The binder covered a surface of ArsD, the arsenical resistance operon trans-acting repressor from Listeria, formed by a C-terminal strand and the neighbouring helices and loops. Nothing was tested at the bench: all structures and effects on binding were computed predictions.

Target sequence: MKKISYYYSSENESEINLEIWKSLQSHNEAARKLHFDWTGIVYEIQLKEVGKVDLPELVKVLLDKKGMKALPILVVNEEVYKYGEFSVAYAVEELLDVGVSIQIEE

Starting minibinder, 92 residues: SDLTLRIFFTTRGALSDEERVDALVDAIGRLIRYIKRKEIALEGGDPEVARLLRRGQRTLRLVIRLFTPFFSEAGAREIRARVAAIRREVAQ

This is the structural model for those sequences.
């Protein structure tokens, strides 16, 4: 089980990054079973807006040290995985063993 | 009409590096052409067209920034070169 929590500020967060997380959250049981059959990974994703949720100590410490520059903070199984400047798409590919792609339509 | 951006997930490695480059360049090309159409349509000063134009421009910048790290320096150079060619084609 990978318990993934993404701590962000709505003031500076990219809508594409949030869409990546929301797309994964919206996967139904069939999609999750298919992913598990291919990868052996069970995952849970929580989006946590700073200022609207209680923050765990590891997040508070990082925010105290770095301020706004610490965000976003990606926590996996109660350990900081990445923070600040990183590709969310790349992190998802690493954590969940998937390819992330986009399509543009009108 | 407004843009629709879809995020989708595949088995890692299901697409070759070349296929991933082609897919990204295709998406960027669609954005560039969309932006051009909105630039032309903005001649009438419609606030909704202005909004759509700004959204398209922001989307293009974010797509390039967020997906370029998937590629080697050579892949990134190829993407930039192909994007520049599309921009030139659209500008004529």

The binder's first strand paired with target strand G99–E105 through backbone hydrogen bonds, and its first two helices added side-chain contacts. Each trial made one or two swaps in the incumbent, the best binder up to that point, and was compared with it.

## Trial 1: F9→Q

F9→Q yielded a binder predicted to grip the target less firmly. In the binder's first strand, F9 had nestled among target I20, S23, L24, H27, V98 and V100. The variant could not be placed reliably, but a polar amide probably suited this largely hydrophobic pocket poorly.

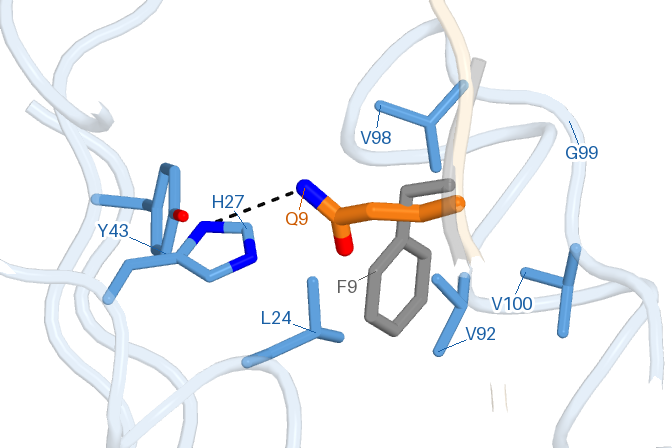
F9→Q, with the old side chain in gray, the new one in orange and target residues, including L24, H27, V98 and V100, in blue. Throughout, dashed lines are the polar contacts of just the one model drawn; some don't hold up in repeat predictions, and the text doesn't count them.

## Trial 2: I7→S

After I7→S, predicted binding was reduced. I7, on the same strand, had rested against target helix residues E19 and I20. No dependable pose emerged; serine was presumably too small and polar to replace that contact.

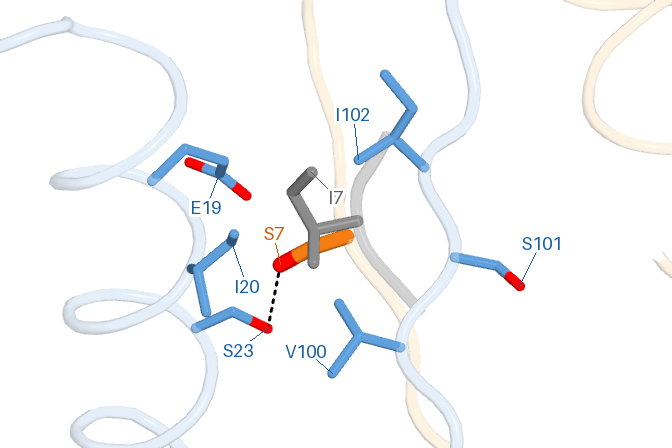
I7→S beside target E19, I20 and I102.

## Trial 3: D2→N and I7→Q

Together, D2→N and I7→Q appeared to impair modelled binding. Binder loop residue D2 had only grazed target E105 and E106, whereas I7 lay against target E19 and I20. Lost hydrophobic contact at position 7 was the likelier cause, although the pose was uncertain and neither swap was tried alone.

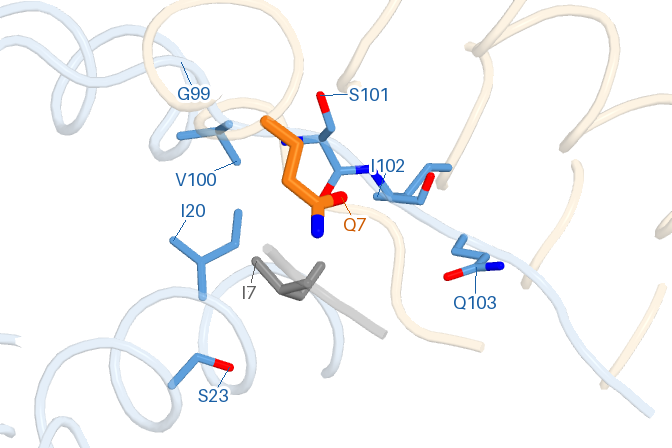
I7→Q, laid onto the earlier design's pose, near target I20, S23 and I102.

## Trial 4: T11→I

Variant T11→I showed a gain in predicted affinity and became the incumbent. In the loop after the binder's first strand, both residues touched target W38, whose indole ring plausibly favored the more hydrophobic isoleucine. Elsewhere, binder I7 reached target I102, while binder F9 left target I20 and binder R12 lost its hydrogen bond to the target E93 backbone.

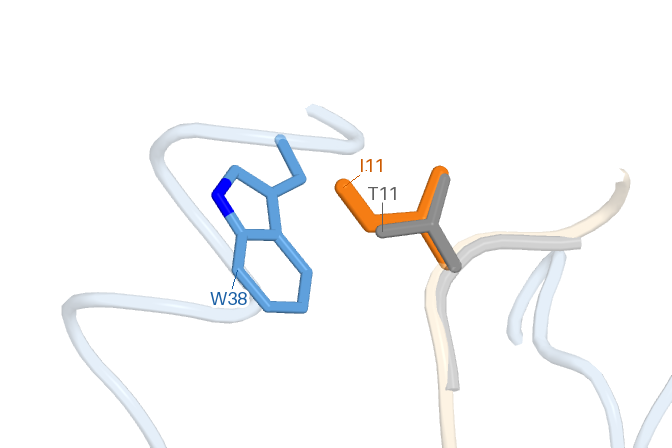
T11→I next to target W38.

## Trial 5: R30→A

The computed outcome of R30→A was essentially no change in binding, and the swap was not kept. From the binder's first helix, alanine met target I104 as arginine had, suggesting that the long, charged side chain added little.

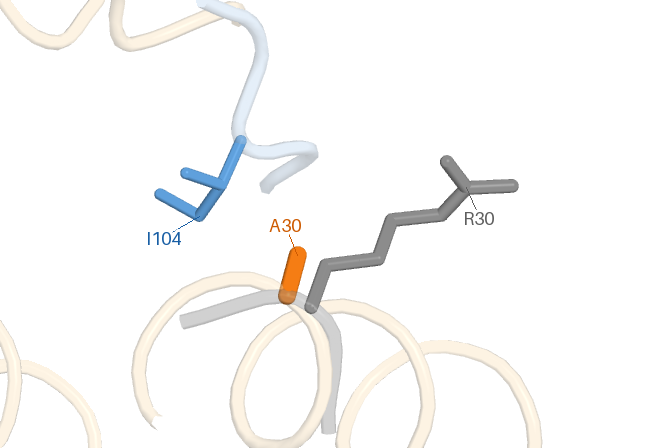
R30→A next to target I104.

## Trial 6: A27→F

A27→F produced a binder expected to hold the target far less firmly. A27, also in the first helix, had only brushed target I102 and I104. The variant lacked a trustworthy pose, possibly because a phenyl ring could not fit between that helix and the target strand.

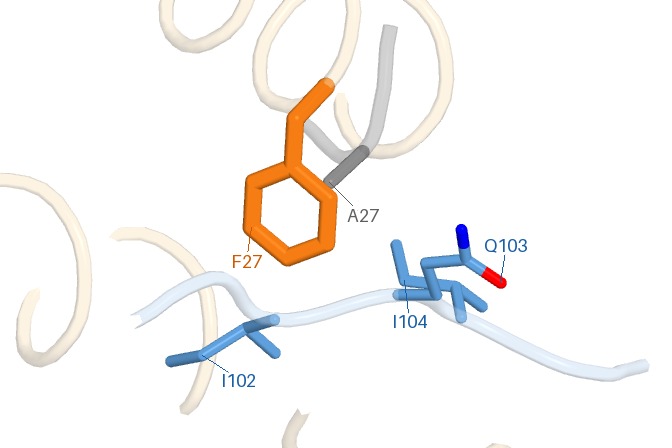
A27→F beside target I102, Q103 and I104.

## Trial 7: F9→Q

After F9→Q, now made alongside I11, predicted binding was greatly reduced. F9 had contacted target S23, L24, H27, V98 and V100, and glutamine again left the complex ill defined. The pocket seemed to prefer a hydrophobic ring in either background.

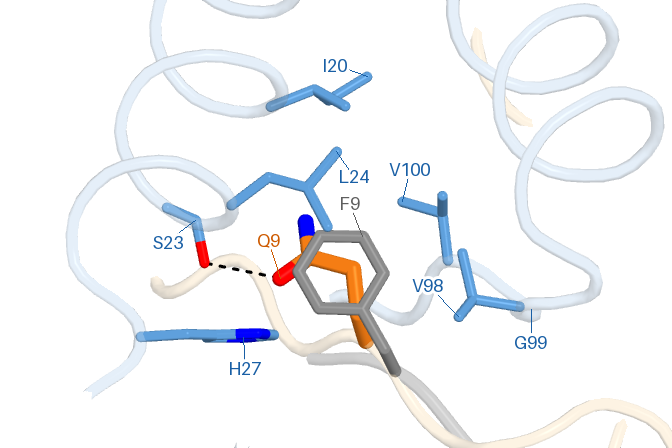
F9→Q among target S23, L24, H27, V98 and V100.

## Trial 8: R58→H

R58→H appeared to have little effect on modelled binding and was set aside. In the binder's second helix, a salt bridge to target E15 gave way to a glancing contact. That ion pair may have been worth little, or other shifts compensated: binder F9 regained target I20, and target I102 touched binder A27 while losing binder L5.

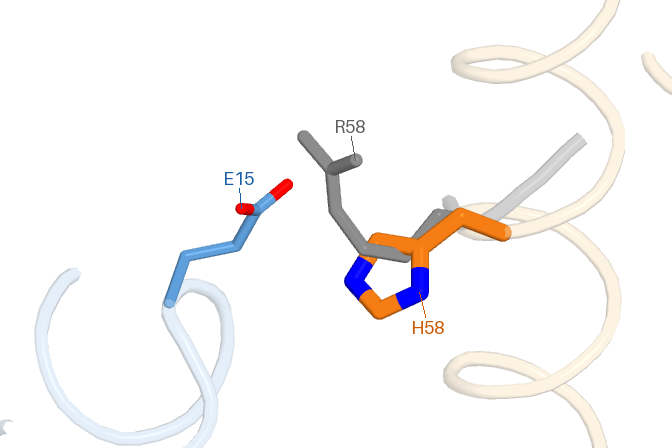
R58→H next to target E15.

## Trial 9: I11→P

Variant I11→P gained predicted affinity and was carried forward. Proline kept the contact with target W38, and binder R12 recovered its hydrogen bond to the target E93 backbone. The proline ring may have held the loop in a favorable shape while still offering a nonpolar face.

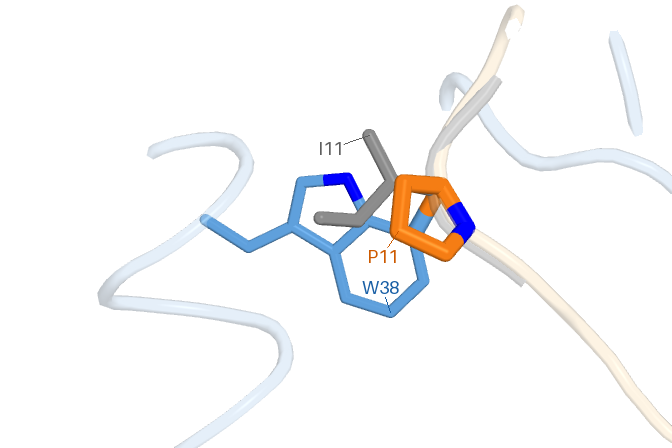
I11→P beside target W38.

## Trial 10: P11→L

The computed outcome of P11→L was a large loss of binding. Leucine still touched target W38, but binder R12 lost the hydrogen bond to target E93, and binder F9 parted from target V98. Hydrophobicity alone therefore seemed insufficient without proline's restraint on the backbone.

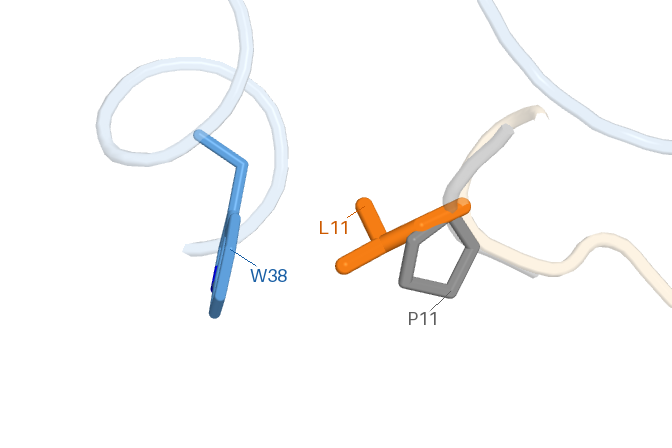
P11→L beside target W38.

## Trial 11: R12→Y

R12→Y gave a binder predicted to grip far less firmly. This loop arginine had formed a salt bridge with target D97 and a hydrogen bond to the target E93 backbone. Tyrosine lost both, instead lying against target D97 and V98 with a backbone hydrogen bond to the former. Binder R20 also lost its bond to the target V100 backbone. This acidic patch probably favored a positive charge.

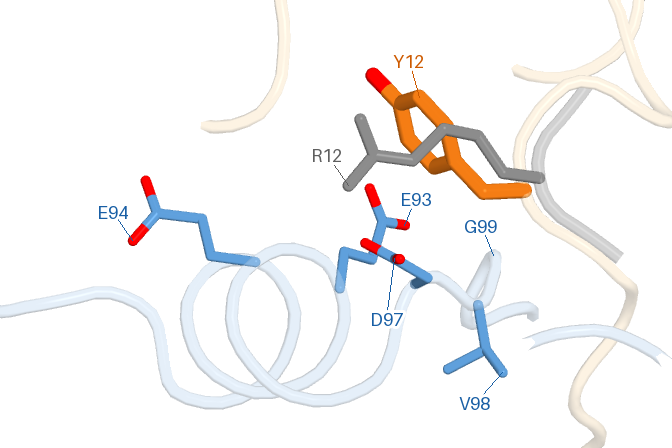
R12→Y near target E93, D97 and V98.

## Trial 12: R20→Q

Following R20→Q, predicted binding was weaker. From the binder's first helix, R20 had made a salt bridge with target E93 and a hydrogen bond to the target V100 backbone. Glutamine kept no lasting contact, presumably for want of both reach and charge.

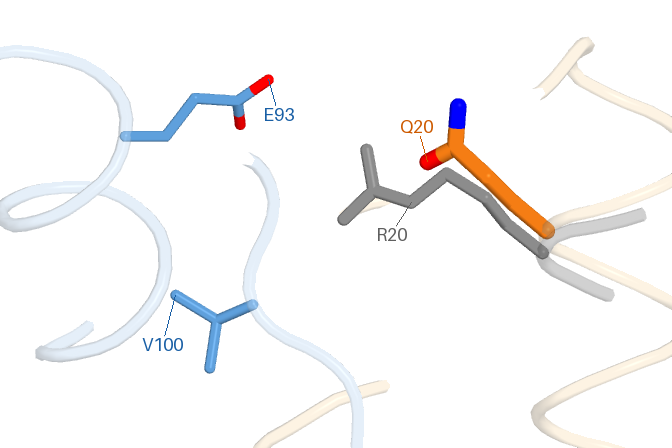
R20→Q near target E93 and V100.

## Trial 13: F9→D

F9→D appeared to impair modelled binding severely. Aspartate hydrogen-bonded to target H27 and still touched target L24 and V98, but gave up phenylalanine's contacts with target I20, S23 and V100. New contacts from binder I7, R12 and F67 did not make up the difference. As with glutamine, a polar group probably suited the pocket poorly, and burying a charge would add to the cost.

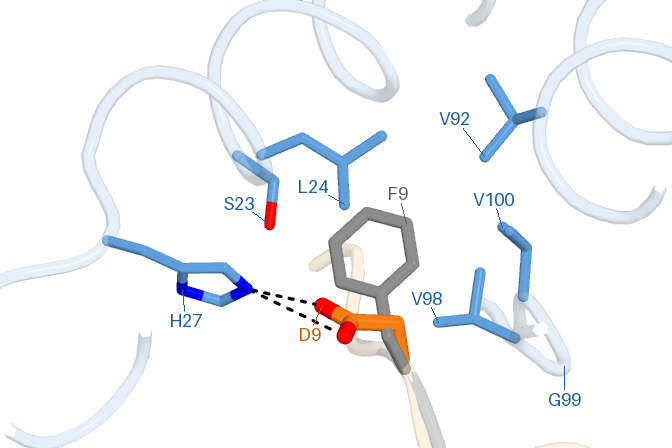
F9→D among target L24, H27, V98 and V100.

## Trial 14: I7→G and R58→A

The variant combining I7→G and R58→A showed a large loss in predicted affinity. I7 had touched target E19, I20 and I102, and R58 had paired with target E15; their replacements could not be located with confidence. Earlier trials pointed toward position 7, where glycine removes the side chain and may loosen the strand, but the two effects were not separated.

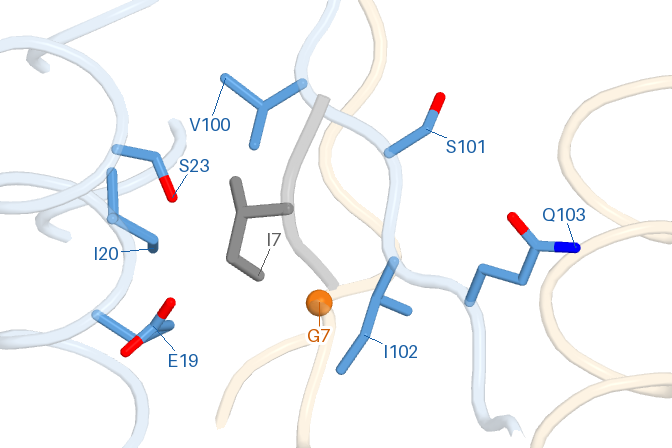
I7→G, laid onto the earlier design's pose, near target E19, I20 and I102.

## Trial 15: R30→I

The computed result of R30→I was about the same engagement of the target, so arginine stayed. Isoleucine contacted target E106 as well as I104; binder A27 also gained target I104, while binder R6 lost its close packing with target E105. As with alanine, the position seemed tolerant.

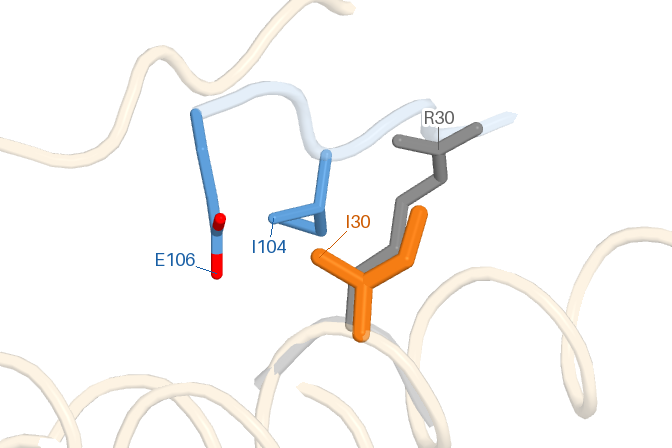
R30→I beside target I104 and E106.

## Trial 16: L5→V

L5→V yielded a binder predicted to grip more firmly, which became the incumbent. In the binder's first strand, leucine had touched target I16, I102 and I104, whereas valine retained only I102. The contacts did not explain the gain, although valine's preference for strands may have contributed.

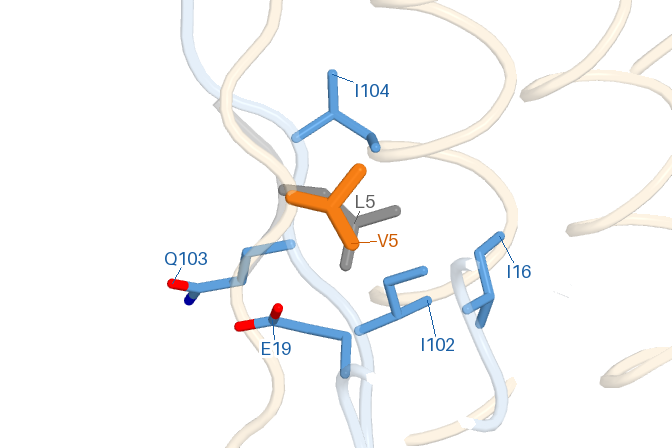
L5→V near target I16, I102 and I104.

## Trial 17: T10→F and F70→L

After T10→F and F70→L, predicted binding improved, and both were kept. On the binder's first strand, F10 preserved the backbone hydrogen bond to target G99 and added packing against target G99 and V100. In the second helix, L70 met target A89, Y90 and E93, as phenylalanine had. Binder L66 gained target N17 and binder F67 gained target A89, while binder F9 lost target V98. Broader strand coverage or a better-seated helix could have been responsible; neither swap was isolated.

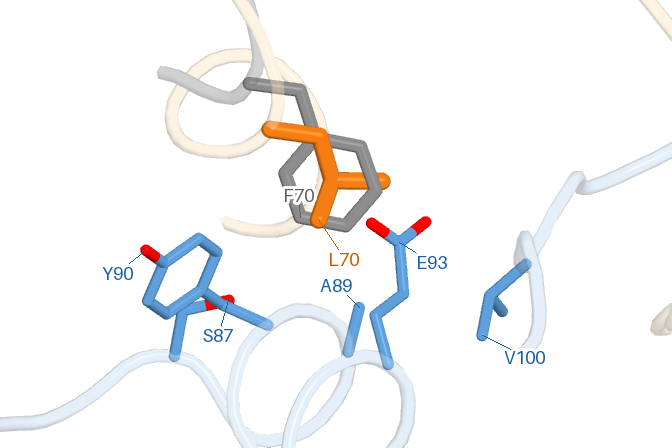
F70→L beside target A89, Y90 and E93.

## The final design and the target's preferences

The best design carried L5→V, T10→F, T11→P and F70→L, and its predicted binding was far better than that of the start.

Final sequence: SDLTVRIFFFPRGALSDEERVDALVDAIGRLIRYIKRKEIALEGGDPEVARLLRRGQRTLRLVIRLFTPLFSEAGAREIRARVAAIRREVAQ

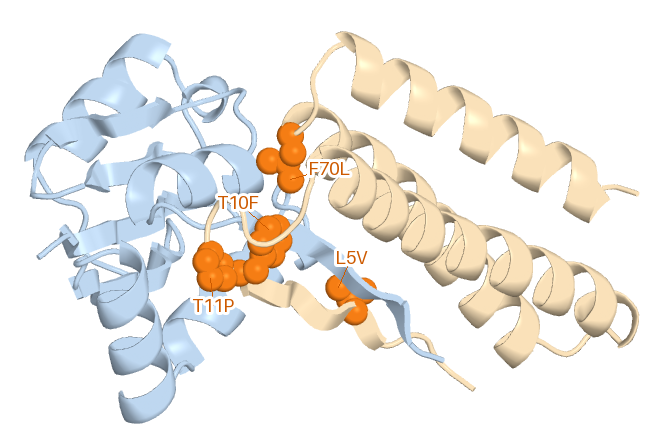
The final complex, with the target in pale blue, the binder in pale orange and the side chains that differ from the start as orange spheres.

The predictions favored a binder strand paired with target G99–E105 and bearing hydrophobic side chains: valine at position 5, isoleucine at 7 against target I20 and I102, and phenylalanine at 9 in the pocket around target L24, H27 and V100. They favored proline at binder position 11 beside target W38, and arginines at 12 and 20 facing target D97 and E93. Binder F10 and L70 were favored as a pair, while positions 30 and 58 tolerated the single swaps tried. The changes to avoid in the binder, by these predictions, were polar or very small residues at 7, polar or acidic ones at 9, leucine in place of proline at 11, loss of the arginine at 12 or 20, and a bulky ring at 27.